Tuning a minibinder against a SKP1-like protein

The target, a SKP1-like protein from Pentapetalae: MSSTRKITLKSSDGETFEVDEAVALESQTIKHMIEDDCADSGIPLPNVTSKILAKVIEYCKKHVDAAAAEEKPNEDELKSWDSEFVKVDQATLFDLILAANYLNIKNLLDLTCQTVADMIKGKTPEEIRKTFNIKNDFSPEEEEEVRRENQWAFE

The starting binder, 91 residues long: NEKEEEIIILKYILKEILKLFKKRAKNQIKKIASENYDDDDDDDDDGEDAEEILEKKQKERIEILKNSDEDMVYIMEEKFEKEIEERLKEQ

The binder lays two helices across a mostly helical site. Its first helix runs from the target's Phe154 and Val146, past Pro125, Ile134 and Phe138, to Phe94. Its second follows the target's Asn101, Cys113 and Ile120. All structures and binding effects here come from prediction, with nothing measured at the bench.

Each mutant is built on the baseline, the best design so far. Mutated residues belong to the binder, and the partners they touch belong to the target.

1. Q: Tyr12 hydrogen-bonds to Asp137 and Glu142, Ile13 touches Pro125, Ile128 and Arg129, Glu16 sits near Glu142, and Phe21 meets Phe94 and Ile97. What is the net effect of p.Tyr12Leu + p.Ile13Leu + p.Glu16Arg + p.Phe21Met? A: A predicted gain in binding, and all four mutations enter the baseline. Leu12 gives up the hydrogen bonds but reaches Val146, Leu13 adds Ile134 and Phe138, and Met21 keeps the old partners. Arg16 forms salt bridges with Asp137 and Glu142. Turning repulsion into attraction plausibly helps, though the credit is shared.

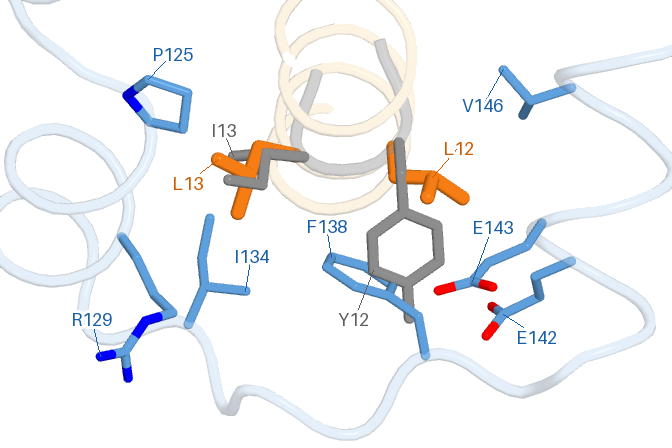
p.Tyr12Leu and p.Ile13Leu near the target's Pro125, Phe138 and Val146, with old side chains gray, new ones orange and target residues blue. Here and below, any dashes link polar atoms that lie close in one sampled model; a bond that most other predictions lack is treated as absent in the text.

2. Q: Leu20 grazes Phe132 and Ile134, Met76 rests on Cys113 and Val116, and Arg87 hydrogen-bonds to the backbone of Ile120 and Lys123. What happens with p.Leu20Tyr + p.Met76Ala + p.Arg87Phe? A: Predicted binding drops sharply, and the binder cannot be placed reliably. Alanine may leave a hydrophobic gap, or the new rings may crowd the interface.

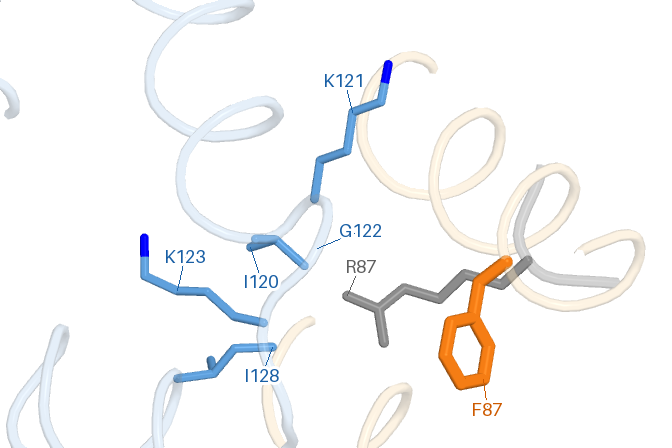
p.Arg87Phe beside the target's Ile120, Lys121 and Lys123.

3. Q: Glu4 touches Phe154 and Ile32 touches Pro46 and Asn47, while Asp49 and Glu60 lack stable partners. Is p.Glu4Gln + p.Ile32Leu + p.Asp49Glu + p.Glu60Lys a gain or a loss? A: Seemingly a wash in the model, so the baseline stays. Gln4 and Leu32 keep the same partners, and Glu49 finds none. Lys60 meets Met33 and pairs with Asp36, but a peripheral salt bridge may be worth little when water competes for both charges.

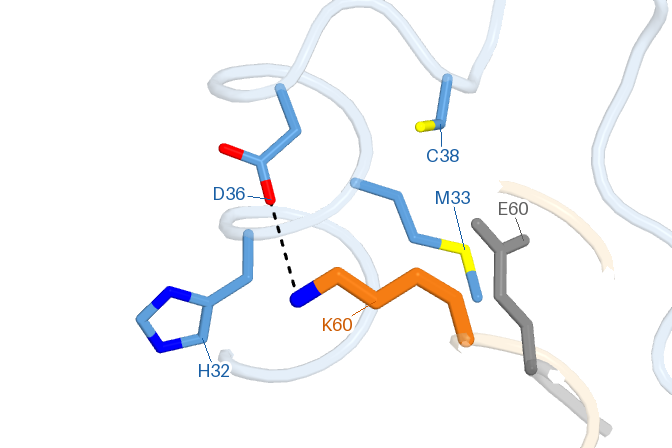
p.Glu60Lys near the target's Met33 and Asp36.

4. Q: Lys31, Glu35 and Glu60 have no lasting hold on the target. Is p.Lys31His + p.Glu35Leu + p.Glu60Lys worth synthesizing for tighter binding? A: Probably not, as computed binding looks unchanged. His31 stays free, Leu35 only brushes Ser12, and this time Lys60 merely skims Met33. These positions seem too marginal to matter much.

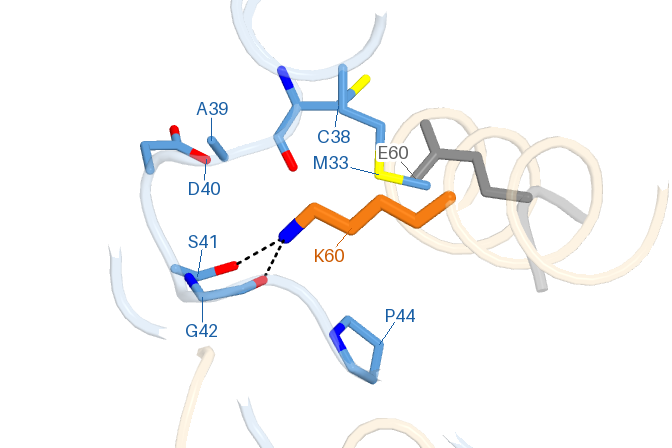
p.Glu60Lys with the target's Met33, Cys38 and Asp40.

5. Q: Glu4 touches Phe154, Glu6 touches Pro125, Arg16 pairs with Asp137 and Glu142, and Lys57 grazes Cys38. Does p.Glu4Met + p.Glu6Ile + p.Arg16Asn + p.Lys57Thr enhance affinity? A: No, predicted affinity is diminished. Met4 keeps Phe154, but Ile6 and Thr57 lose contact. Short, neutral Asn16 still touches Ile134 and Phe138 yet forms neither salt bridge, a likely contributor to the loss.

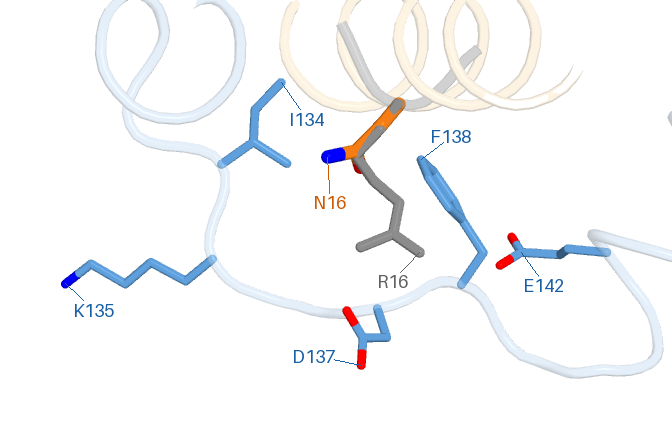
p.Arg16Asn among the target's Ile134, Asp137, Phe138 and Glu142.

6. Q: Ile8 lies against Val146, Arg147 and Phe154, and Leu12 against Phe138, Glu142, Glu143 and Val146. Ile17 meets Ile120, Phe132 and Ile134, and Met21 meets Phe94 and Ile97. Does p.Ile8Ala + p.Leu12Ser + p.Ile17Val + p.Met21Ile strengthen or weaken the complex? A: Neither, by prediction, and the baseline stands. Ala8 just grazes Val146, Ser12 keeps Phe138 and Val146, Val17 keeps only Phe132, and Ile21 retains its partners. New contacts elsewhere, including the binder's Lys11 with the target's Trp152, may offset the smaller side chains.

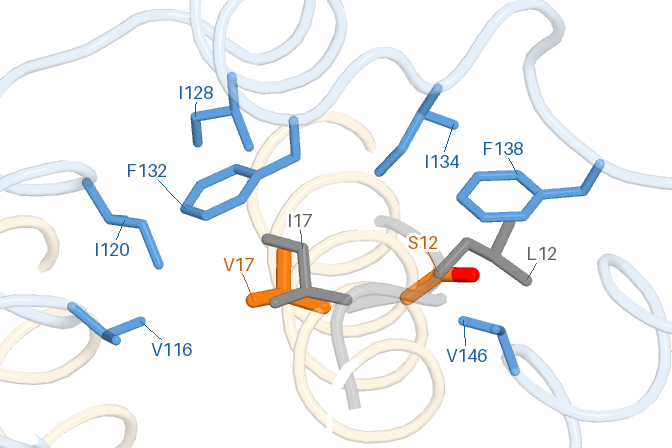
p.Leu12Ser and p.Ile17Val near the target's Phe132, Phe138 and Val146.

7. Q: Lys11 hydrogen-bonds to Asn150, Leu12 sits by Phe138 and Val146, Ile64 brushes Thr29, and Glu83 touches Lys121. What is the net effect of p.Lys11Gln + p.Leu12Ile + p.Ile64Met + p.Glu83Arg? A: A net loss in predicted binding. Gln11 and Ile12 preserve their contacts, while Met64 has none. Arg83 gains a salt bridge to Asp118 but puts positive charge near Lys121. That repulsion may hurt, though the contacts give no clear explanation.

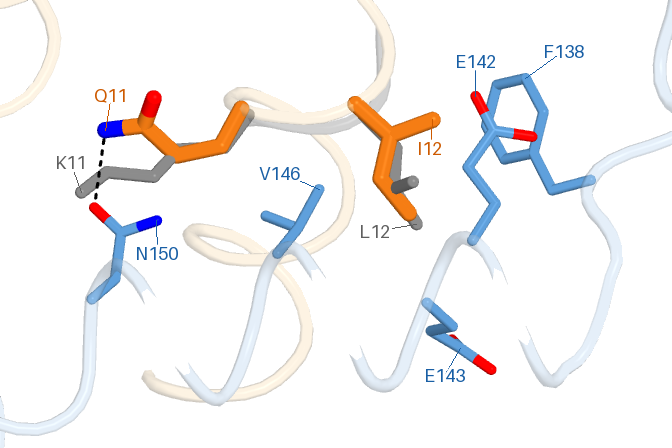
p.Leu12Ile and p.Lys11Gln beside the target's Phe138, Val146 and Asn150.

8. Q: Leu20 skims Phe132 and Ile134, Ile32 touches Pro46 and Asn47, and Phe80 covers Val116 and Ile120. What happens with p.Leu20Arg + p.Ile32Leu + p.Phe80Met? A: Predicted binding goes up, and this mutant becomes the baseline. Arg20 lies along Phe94 and hydrogen-bonds to Gln90 and the backbone of Phe132, a good use of its long stem and polar tip. Met80 settles on Ala117 and Ile120. Leu32 keeps its partners and also appeared in the neutral mutant 3, so Arg20 and Met80 are the likelier contributors.

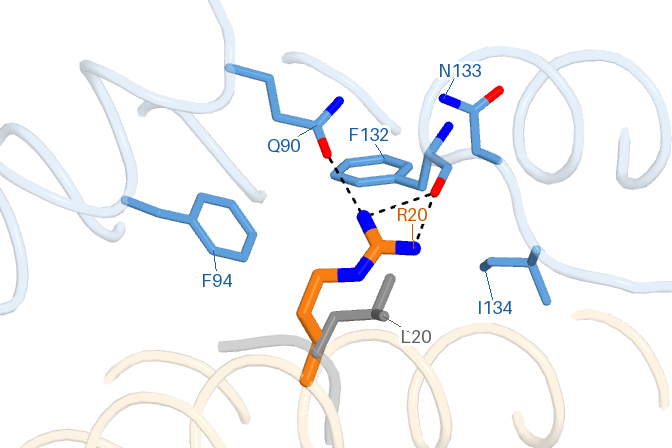
p.Leu20Arg with the target's Gln90, Phe94 and Phe132.

9. Q: Leu12 sits by Phe138 and Val146, Leu14 touches Ile120, and Met21 meets Phe94, Ile97 and Leu98. Lys79 pairs with Asp110 and hydrogen-bonds to Gln114. Is p.Leu12Trp + p.Leu14Gly + p.Met21Ile + p.Lys79Glu a gain or a loss? A: Seemingly a large loss, as modelled. Trp12 hydrogen-bonds to Glu142 but leaves Val146, Gly14 loses contact, and Ile21 drops Leu98. Glu79 gives up both polar links and touches only Ala117. Reversing the charge beside Asp110 and putting flexible glycine in a helix are both plausible causes.

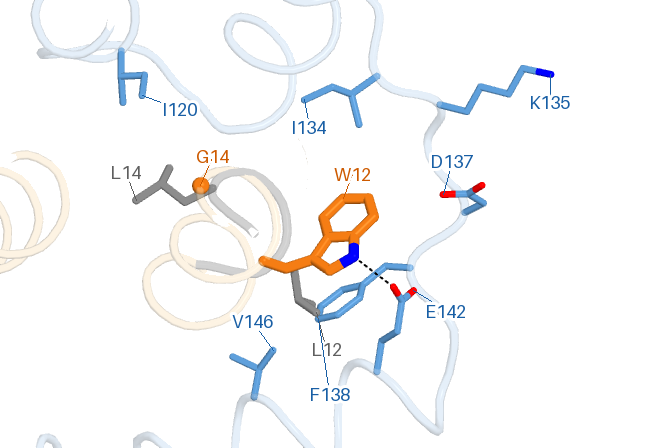
p.Leu12Trp and p.Leu14Gly near the target's Ile120, Phe138 and Glu142.

10. Q: Lys15 touches Val146 and pairs with Glu149, Gln58 is free, and Arg87 bonds to the backbone of Ile120 and Lys123. Is p.Lys15Arg + p.Gln58Leu + p.Arg87Gly worth making for tighter binding? A: Probably not; predicted binding is about the same. Arg15 adds a salt bridge to Glu145, while Leu58 and Gly87 stay off the target. Either the gain and loss cancel, or neither matters much.

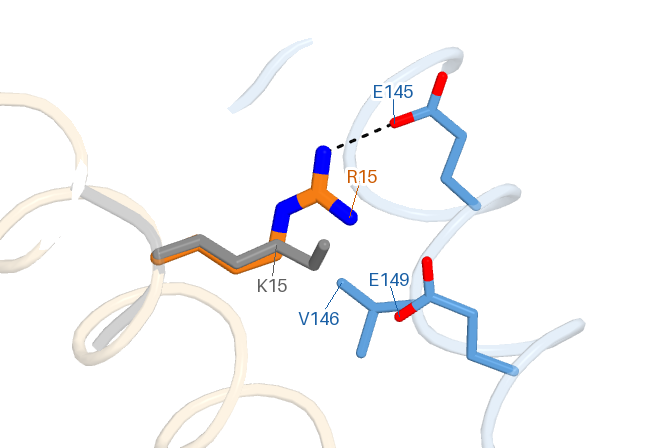
p.Lys15Arg beside the target's Glu145, Val146 and Glu149.

11. Q: Leu12 sits by Phe138 and Val146, Ile17 touches Phe132 and Ile134, and Leu32 touches Pro46 and Asn47. Does p.Leu12Ile + p.Ile17Leu + p.Leu32Gln enhance affinity? A: No, computed affinity falls. Ile12 keeps its partners, Leu17 loses Ile134, and Gln32 trades Asn47 for a hydrogen bond to the backbone of Pro46. The binder's Arg20 also leaves Phe94, so subtle changes in shape may be disturbing the fit nearby.

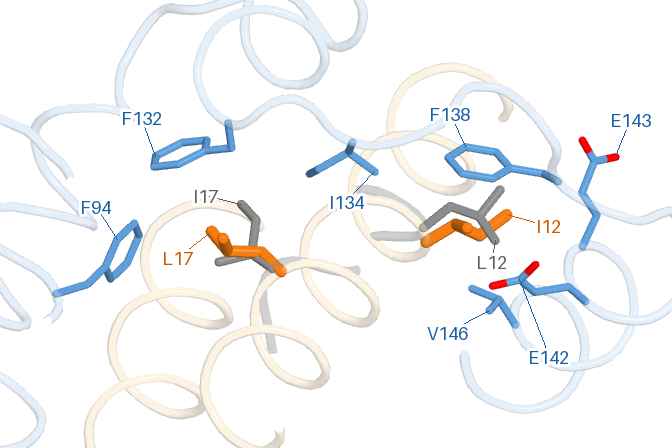
p.Leu12Ile and p.Ile17Leu near the target's Phe132, Ile134 and Phe138.

12. Q: Leu12 sits by Phe138 and Val146, Arg24 lies on Phe94 and Leu98 while pairing with Asp95, and Lys31 grazes Pro46 and Asn47. Does p.Leu12Val + p.Arg24Lys + p.Lys31Met strengthen or weaken the complex? A: It is predicted to do neither, so the baseline holds. Val12 and Lys24 reproduce the old contacts, and Met31 makes none. Lysine presumably serves at 24 because it too offers a greasy stem and a positive tip.

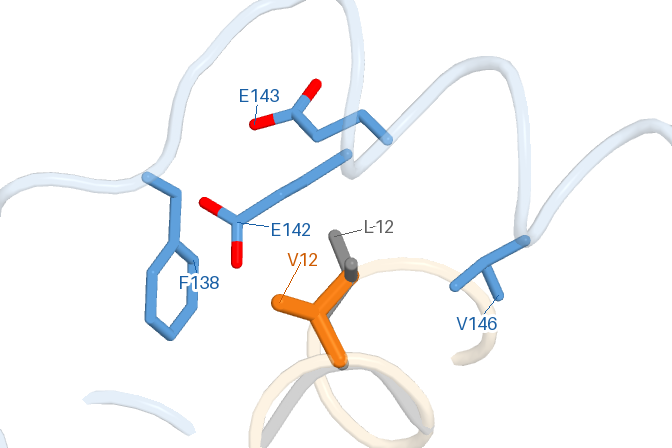
p.Leu12Val among the target's Phe138, Glu142, Glu143 and Val146.

13. Q: Leu13 nestles among Pro125, Ile128, Arg129, Ile134 and Phe138, and Ala25 brushes Leu98. Met72 meets Ile97, Leu98 and Asn101, and Met80 meets Ala117 and Ile120. What is the net effect of p.Leu13Ala + p.Ala25Met + p.Met72Asp + p.Met80Glu? A: A severe predicted loss, with no trustworthy binding geometry. Alanine probably leaves a cavity, and the acids would be costly to bury against hydrophobic surface.

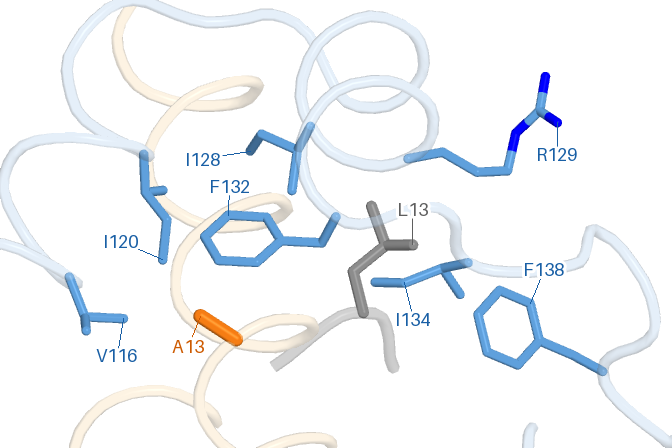
p.Leu13Ala, laid onto the baseline's pose, near the target's Ile128, Ile134 and Phe138.

14. Q: Glu6 touches Pro125, Lys11 hydrogen-bonds to Asn150, Ser68 hydrogen-bonds to Asn101, and Met72 meets Ile97, Leu98 and Asn101. What happens with p.Glu6Phe + p.Lys11Asn + p.Ser68Asn + p.Met72Val? A: Modelled binding falls steeply. Phe6 keeps Pro125, and Val72 swaps Leu98 for Leu109. Asn11 and Asn68 lose their hydrogen bonds, and the binder's Asp69 also lets go of Asn101. Losing these polar anchors may account for much of the drop.

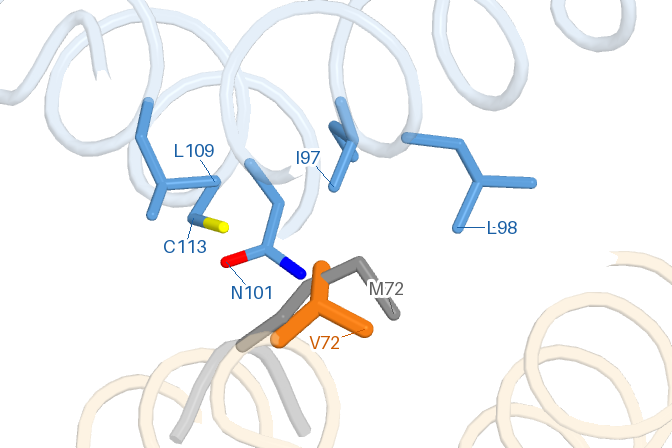
p.Met72Val with the target's Ile97, Leu98, Asn101 and Leu109.

15. Q: Leu13 sits in the pocket by Ile128 and Phe138, Ile17 touches Phe132 and Ile134, Glu35 skims Pro46, and Lys79 engages Asp110 and Gln114. Is p.Leu13Met + p.Ile17Tyr + p.Glu35Ser + p.Lys79Ala a gain or a loss? A: Seemingly a heavy loss, as the prediction finds no dependable complex. Tyrosine may be too bulky at 17, and alanine cannot make Lys79's polar links, but no single cause is isolated.

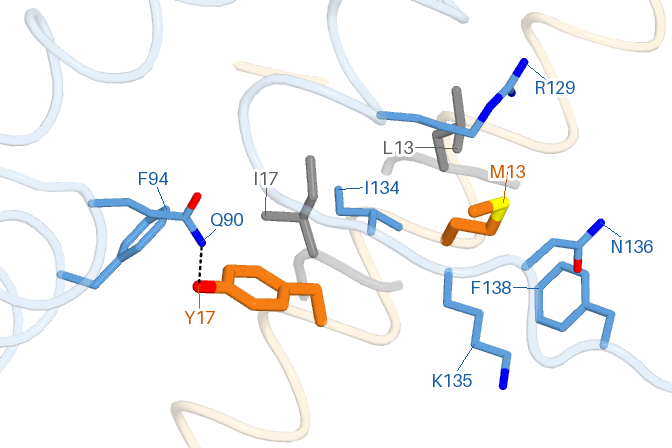
p.Leu13Met and p.Ile17Tyr near the target's Phe94, Ile134 and Phe138.

The best design is mutant 8, which has a confidently modelled interface and is predicted to bind better than the start. It carries p.Tyr12Leu + p.Ile13Leu + p.Glu16Arg + p.Leu20Arg + p.Phe21Met + p.Ile32Leu + p.Phe80Met.

Its sequence: NEKEEEIIILKLLLKRILKRMKKRAKNQIKKLASENYDDDDDDDDDGEDAEEILEKKQKERIEILKNSDEDMVYIMEEKMEKEIEERLKEQ

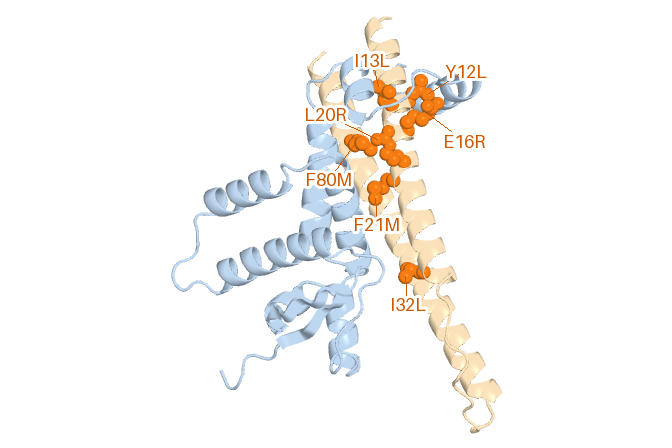
The whole final complex, with the target pale blue, the binder pale orange and side chains that differ from the start as orange spheres.

So what does this target want? Mutations always came in groups, so each preference is an inference. The predictions favor a hydrophobic core of medium-sized binder side chains: Leu13 and Ile17 by the target's Ile134, Met21 by Phe94, and Met72, Met76 and Met80 along the surface from Ile97 to Ile120. Binder position 12 is more forgiving, with leucine, valine or serine present in mutants that hold up, though those with isoleucine or tryptophan fare worse.

Around that core, the predictions favor long, positive binder side chains: Arg16 for the target's Asp137 and Glu142, Arg20 for Gln90 and the Phe132 backbone, Lys79 for Asp110, and lysine or arginine at 15 and 24. They also favor keeping the hydrogen bonds from the binder's Lys11, Ser68 and Asp69 to the target's Asn150 and Asn101. They argue against acids at binder positions 72, 79 and 80, alanine at 13, 76 or 79, glycine at 14, and tyrosine at 17 or 20. Changes at outlying binder positions such as 31, 49, 58 and 60 bring no predicted gain.